# Changing a minibinder against a thioredoxin, one mutant at a time

The target is a thiol-disulfide isomerase/thioredoxin from Pseudomonadota: MAAAWRGGPLPALHLATLDGGRVHLPHDFSGRPLLVNVWASWCPPCIEEMPELDRFAREQGTEGVQVLGLALDEPDAVRAFLERVPVRYPLAIDAPGPADAGVRLGNPRGMLPYSVLVSADGRLLKQKIGPFEPGEIDRWAGP

The starting binder has 65 residues: EWERLEVEYFSSKGFLTVQVYAKDDKLFQVYIDEDNEIIVYSEKTGKWYTLKPDENVYELLEKIR

Structure prediction before any mutation:
């Protein structure tokens, strides 16, 4: 099973959501660019950047870059966290491990936070390890 | 030899992360802030811990940057 690499197609990922549903990467997000932010509720720099991610996602509306948060965490921990720090962008969940969705998205070392930008046709455009500075997302993910 | 540290400095946020390995096995993910508050995530157990050691680990790691 190969991980994504810059310029290549994203592998098909089928991930659970908190409401008992599923999301399918990259297929469910085809037609617009997608930013996937890989995080965990215990990861302090992940948490610090979440308001900036939420601001960015809200400003993109229905025509801009889509945002998906991918928690490598237990569902109950994520639910408890979100009661204190709600975000409006959709979230998916995977169990952390050596072959988790973060690894498959091109993060074999598992460093968090980790973000990727995916093109409208499902190709990996950019990767970033570490939190976004204020305003950085707009330059990194924007035209 | 069998233990290896990988250190990453996050630019303006004042966080360090340290990945701890034994050979090819990742054992811990460590996050340290400017106040020397430390989170350790154990890959083996899936649990995490908060530490505030007497020695200032953040300053030590910054010195060797």
């Amino acid at each position: 099973m190969a991980a994504a690499w810059r310029g290549g197609p994203l592998p098909a990922l089928h991930l659970a959501t908190l409401d008992g549903g599923r999301v399918h990467l990259p297929h469910d997000f085809s037609g617009r660019p997608l930013l996937v932010n890989v995080w965990a509720s215990w990861c302090p720099p992940c948490i610090e950047e979440m308001p900036e991610l939420d601001r960015f996602a809200r400003e993109q509306g229905t025509e801009g870059v889509q945002v998906l948060g991918l928690a490598l965490d237990e569902p109950d921990a994520v639910r408890a966290f979100l009661e204190r720090v709600p975000v409006r962008y959709p979230l998916a969940i995977d169990a952390p491990g050596p072959a988790d969705a973060g690894v498959r998205l091109g993060n074999p070392r598992g460093m968090l936070p980790y973000s990727v930008l995916v093109s409208a046709d499902g190709r990996l455009l950019k990767q970033k390890i570490g939190p976004f500075e204020p305003g950085e997302i707009d330059r990194w993910a924007g035209p | 030899e069998w233990e290896r540290l990988e250190v990453e400095y996050f630019s303006s946020k004042g966080f360090l992360t340290v990945q701890v390995y034994a050979k090819d096995d990742k054992l811990f993910q460590v996050y340290i802030d400017e106040d020397n508050e430390i989170i350790v995530y154990s890959e083996k157990t899936g649990k995490w811990y908060t530490l505030k050691p007497d020695e200032n680990v953040y300053e030590l790691l910054e010195k060797i940057r």

The site centers on the target's W42, C43, P44 and P45, with helix residues E48 and E49 nearby. It also takes in the target's R109–P113 loop and I129–E133 stretch. The binder meets this surface mainly with side chains from its β-strands.

Every structure and binding outcome here is predicted, and nothing has been measured. Each mutant is compared with its parent, the best design up to that point.

## F15M/Y31G/W48F

This mutant comes out far behind in the prediction. In the parent, the binder's F15 rests on target P44, P45 and E48, its Y31 spans target W42–P45 and L112, and its W48 touches target W42. The mutant cannot be placed reliably, perhaps because so much aromatic surface goes at once.

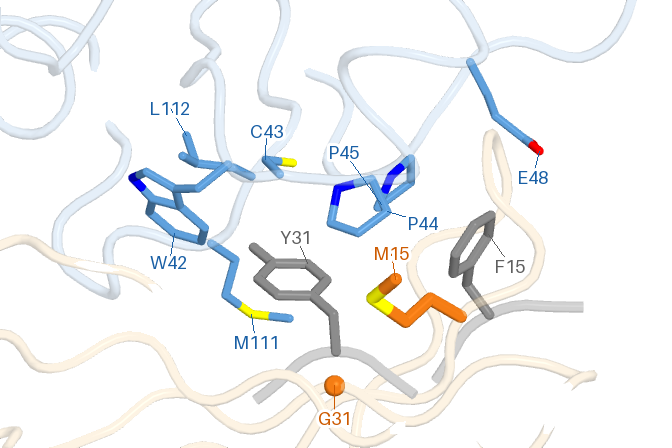
Y31G and F15M overlaid on the parent's pose near target W42–P45, E48 and L112, with old side chains gray, new ones orange and target residues blue. Here and below, any dashes link polar atoms that lie close in one sampled model; the text goes by what most predictions agree on, which may be fewer bonds.

## E8Q/F15A

The pair is predicted to impair binding severely, and no trustworthy pose emerges. Glutamine preserves the shape of binder E8, which touches target M111, but not its charge. Alanine removes the ring covering target P44 and P45, the likelier cost, though neither change is tested alone.

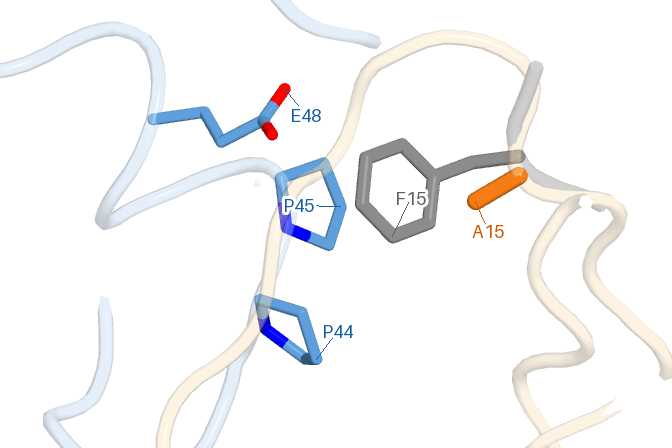
F15A overlaid on the parent's pose beside target P44, P45 and E48.

## E6Y/F15Y/T17V

The modelled interface improves, making this mutant the new parent. Binder Y15 keeps the old ring's packing and adds a hydrogen bond to target E48. The binder's Y6 trades a salt bridge with target R109 for packing, while its V17 offers target M111 a fully nonpolar neighbor.

Elsewhere, binder F10 gains contact with target M111 and L112, and binder Q19 hydrogen-bonds to the target's R109 backbone. Binder S12 loses its bond to target E133. The three changes share the credit.

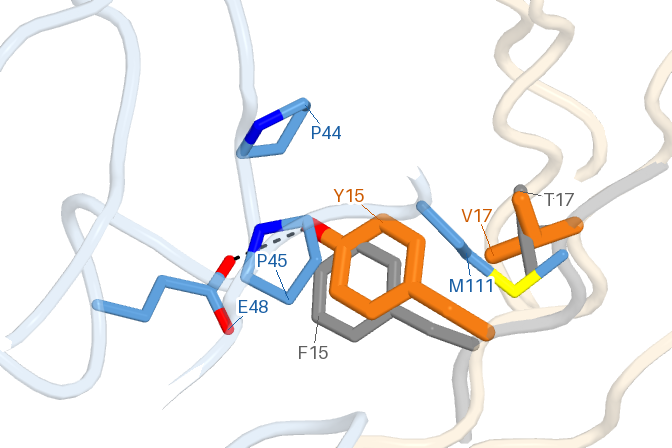
F15Y and T17V with target P44, P45, E48 and M111.

## Y31F/E43F

These changes are expected to hurt badly. Binder F31 still covers target W42–P45, but without a hydroxyl it cannot hydrogen-bond to the target's L112 backbone. Binder Q29 takes up that bond, while binder K26 loses its own to target R109. Binder position 43 makes no lasting contact either way, so suspicion falls on the hydroxyl.

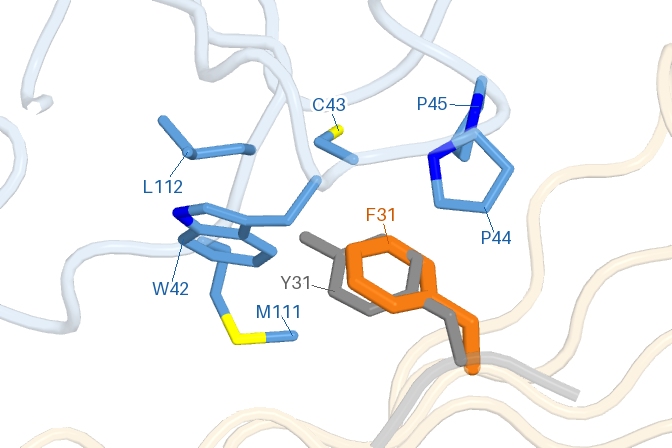
Y31F against target W42–P45, M111 and L112.

## D33N/I39V

This mutant comes out ahead in the prediction and becomes the parent. Binder V39 touches target P44 just as isoleucine does, and binder position 33 has no stable contact before or after. A smaller side chain or one less negative charge might help, but the contacts do not explain the gain.

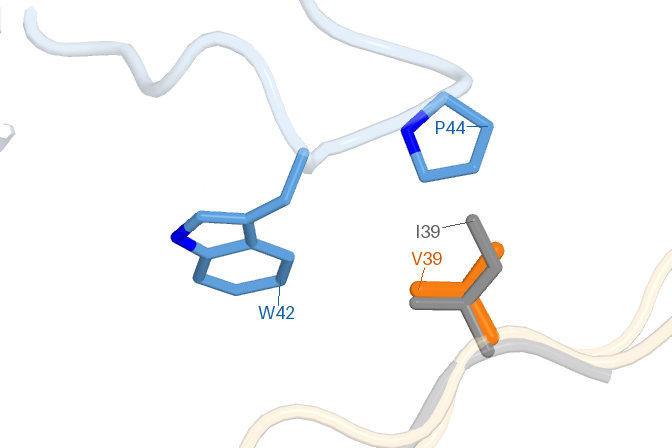
I39V next to target W42 and P44.

## Q19E/Y41M

The modelled interface deteriorates sharply. Binder E19 forms a salt bridge with target R109 but gives up glutamine's bond to that residue's backbone; a carboxylate normally has no hydrogen to donate. Binder M41 still touches target W42, though without a ring, and binder Q29 slips off that tryptophan. Either change could be responsible.

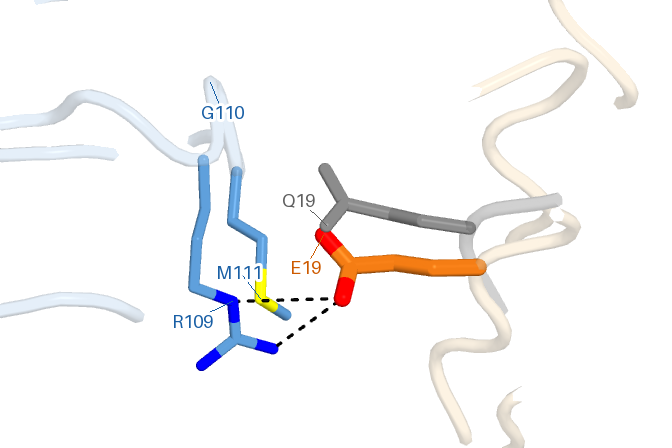
Q19E beside target R109, G110 and M111.

## S12E/Q19P

Predicted binding is greatly impaired, leaving no dependable pose. In the parent, binder S12 hydrogen-bonds to the target's P131 backbone and touches target E133, which could repel a glutamate. Proline at binder position 19 cannot make glutamine's bond to target R109 and may disrupt the strand.

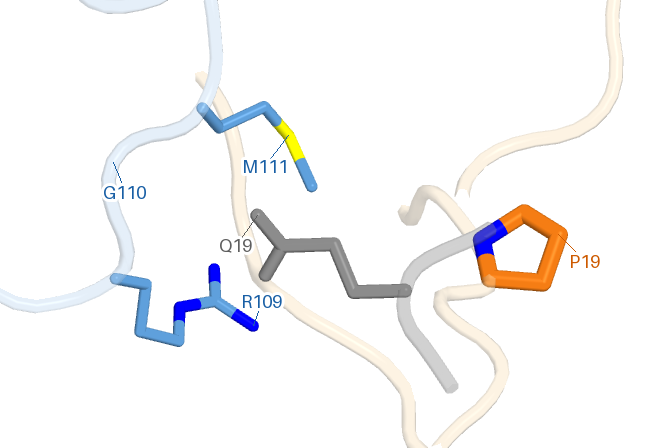
Q19P overlaid on the parent's pose near target R109–M111.

## F10N/K13Y

In the prediction, this pair falls well behind. Binder F10 nestles among target P45, M111, L112 and I129–P131, whereas the small, polar asparagine reaches only P131. Binder Y13 gains a hydrogen bond to the target's F132 backbone but loses lysine's contact with target E48. The new bond apparently cannot repay the lost packing.

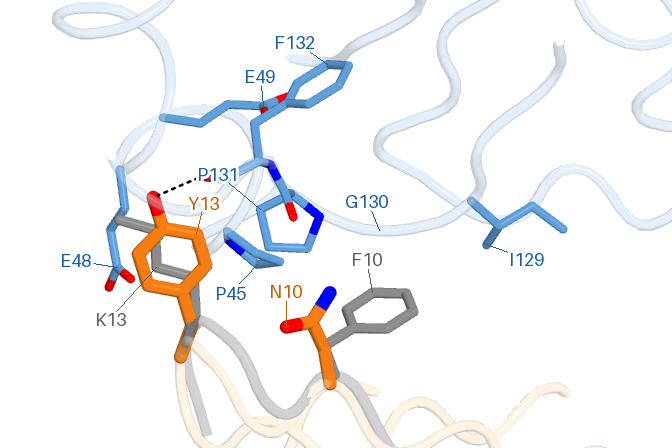
F10N and K13Y among target P45, E48 and I129–F132.

## E8L/Y31R/Y41I

The trio is expected to hurt considerably, and the model finds no convincing pose. Leucine alters the binder's contact with target M111, and isoleucine removes a ring from target W42. Arginine at binder position 31 brings a charge to a largely nonpolar patch that probably suits tyrosine better.

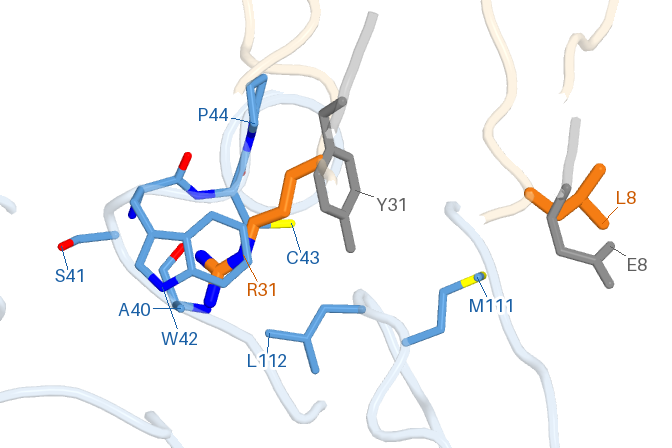
Y31R and E8L overlaid on the parent's pose near target W42–P44, M111 and L112.

## Y6G/E8R/Y15E

A steep drop in binding is predicted, with the pose left uncertain. Binder Y6 only grazes target R109 in this parent, but glycine could loosen its strand. E8R reverses a binder charge beside target M111. Y15E strips the ring from target P44 and P45 and swaps a hydrogen-bond partner of target E48 for a like charge.

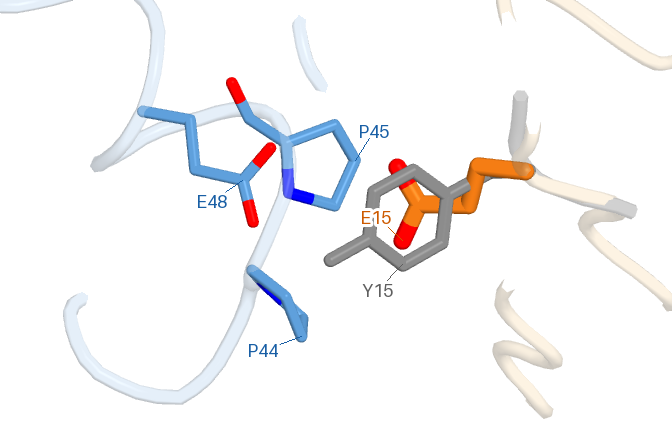
Y15E overlaid on the parent's pose beside target P44, P45 and E48.

## F10M/K26L

Here the modelled interface deteriorates markedly. Binder M10 reaches target M111, P113, G130 and P131 but misses P45, L112 and I129, suggesting that a flexible chain fills this spot less well than a ring. Binder L26 also loses lysine's bond to the target's R109 backbone and hardly reaches that residue.

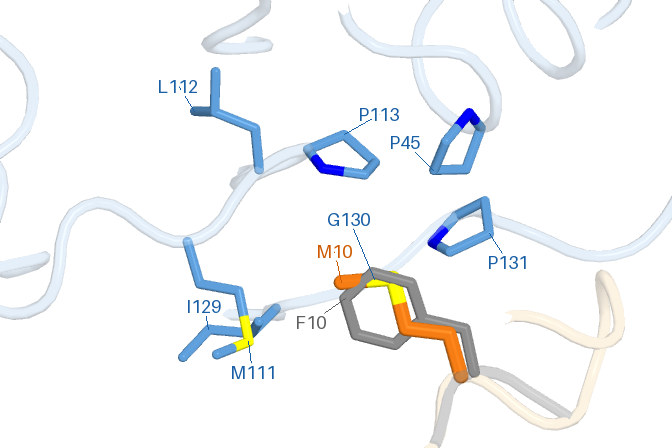
F10M among target P45, M111–P113 and I129–P131.

## Y15F/V39I

Restoring these two starting residues is predicted to impair binding heavily. Binder F15 keeps its packing but loses the hydrogen bond to target E48, while binder I39 still touches target P44. Binder S12 also loses its bond to target P131. The result supports tyrosine and valine as a pair, without separating them.

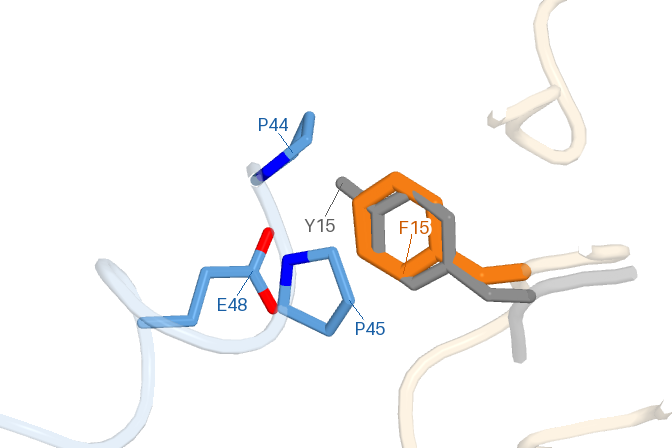
Y15F with target P44, P45 and E48.

## Y21D/Q29V

The prediction puts this mutant far behind and settles on no clear pose. In the parent, binder Q29 lies against target W42 and hydrogen-bonds to the target's G110 backbone, which valine's side chain cannot do. Binder Y21 merely brushes target R109, but aspartate is a poor strand former and may unsettle the fold.

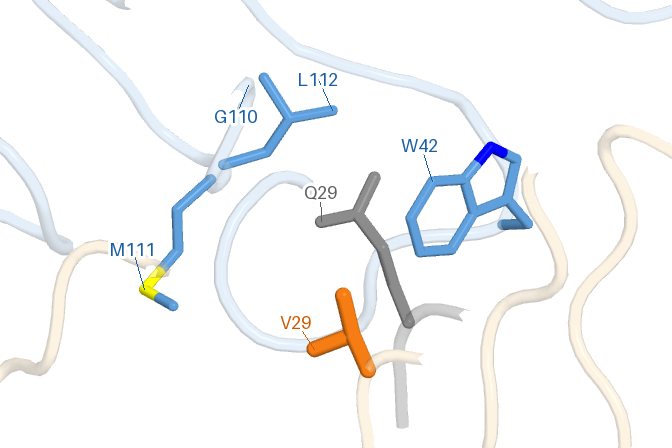
Q29V overlaid on the parent's pose near target W42 and G110–L112.

## S12A/L16I

These changes are expected to help, and both are carried forward. Binder A12 gives up serine's bond to target P131 but packs against P131 and E133, and its backbone hydrogen-bonds to E133. Binder K13 gains contact with target E49, while binder F10 loses target L112. Binder position 16 stays out of the interface, although isoleucine might stabilize its strand.

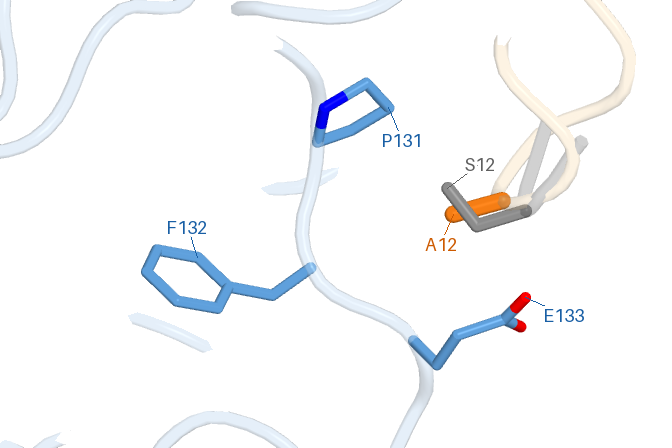
S12A beside target P131, F132 and E133.

## Q19L/V39I

The modelled interface deteriorates substantially. Binder L19 still packs against target R109 and M111 but cannot hydrogen-bond to the R109 backbone. Binder I39 keeps touching target P44, while binder K13 loses target E48 and E49. The missing bond is a plausible cause, but V39I has already appeared in another mutant that fared poorly.

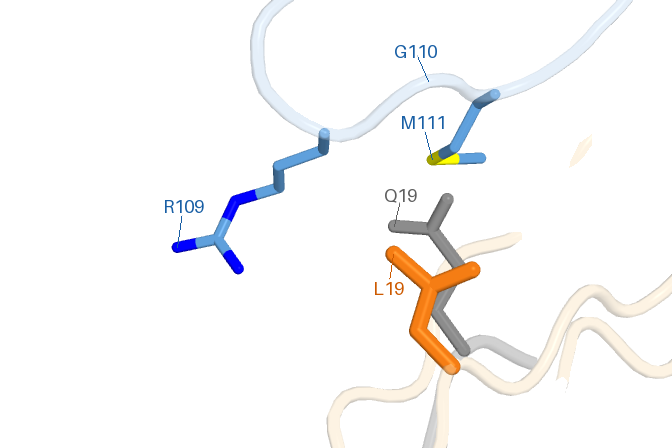
Q19L against target R109, G110 and M111.

## Y31M/Y41H

This pair comes out a long way behind in the prediction, with no credible pose. Methionine at binder position 31 lacks both the ring that covers target W42–P45 and the hydroxyl that reaches target L112. Histidine at binder position 41 offers target W42 a smaller, more polar ring.

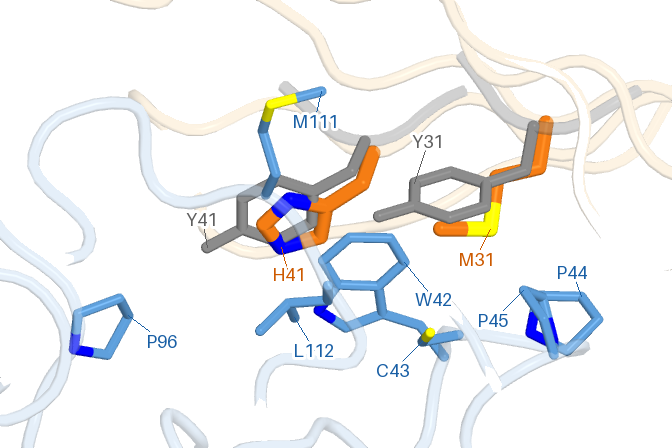
Y31M and Y41H near target W42–P45, M111 and L112.

## A12E/Y15G

Binding is predicted to be strongly impaired, and the pose is unresolved. Glutamate at binder position 12 again puts a negative charge near target E133. Glycine at binder position 15 removes both the packing on target P44 and P45 and the bond to target E48.

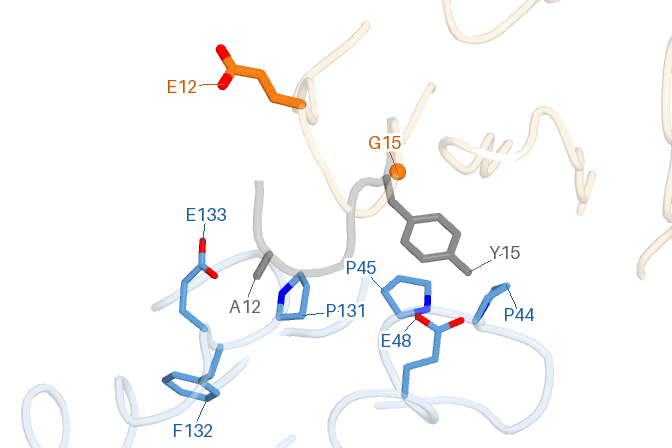
A12E and Y15G overlaid on the parent's pose near target P44, P45, E48 and P131–E133.

## F10W/Q19E

The mutant is expected to hurt binding greatly and cannot be positioned with confidence. Tryptophan may be too bulky for the space that binder F10 fills between target P45, M111 and I129–P131. Glutamate at binder position 19 again removes the donor for the target's R109 backbone.

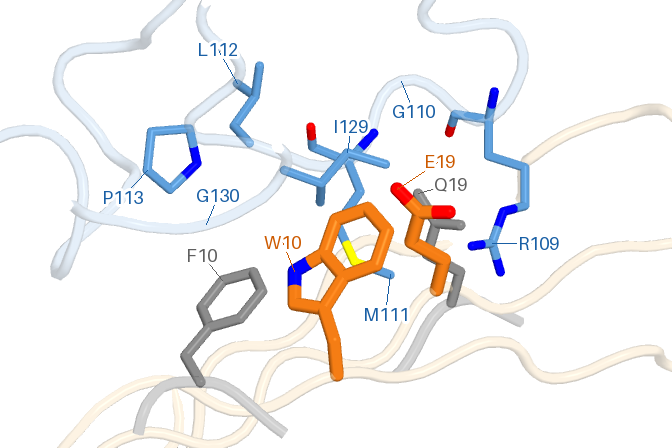
F10W and Q19E overlaid on the parent's pose near target R109–P113, I129 and G130.

## The final design

The best design carries E6Y/S12A/F15Y/L16I/T17V/D33N/I39V: EWERLYVEYFSAKGYIVVQVYAKDDKLFQVYINEDNEIVVYSEKTGKWYTLKPDENVYELLEKIR

It comes out far ahead of the start in the prediction, and its interface is modelled with confidence.

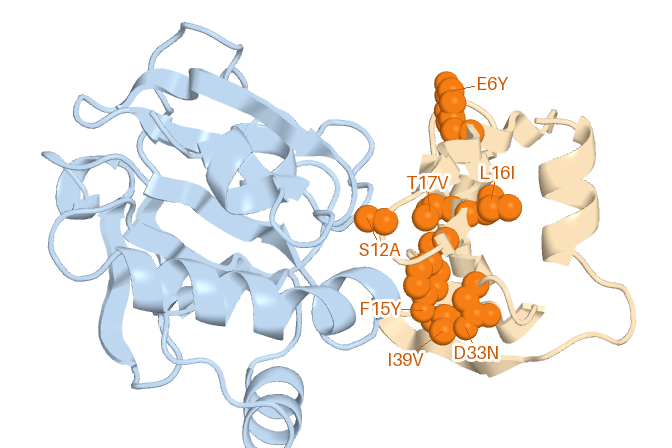
The final complex, with the target pale blue, the binder pale orange and side chains that differ from the start as orange spheres.

## What this target wants

Every mutant combines changes, so single-position preferences remain inferences. The predictions favor a binder with an aromatic core: F10 between target P45, M111 and I129–P131, Y15 over target P44 and P45, and Y31 across target W42–P45. Both tyrosines also use their hydroxyls, Y15 for target E48 and Y31 for the target's L112 backbone. The binder's Y41 and W48 add rings against target W42.

Around that core, the predictions favor hydrogen-bond donors at binder Q19, K26 and Q29, facing the backbone of target R109 and G110. Small nonpolar side chains suit the remaining close contacts, with the binder's A12 by target P131, V17 on target M111 and V39 on target P44.

The predictions argue against removing the core rings or their hydroxyls, enlarging binder F10, and replacing the donors with nonpolar residues. They also disfavor glutamate at binder positions 12, 15 and 19, even where it can form a salt bridge.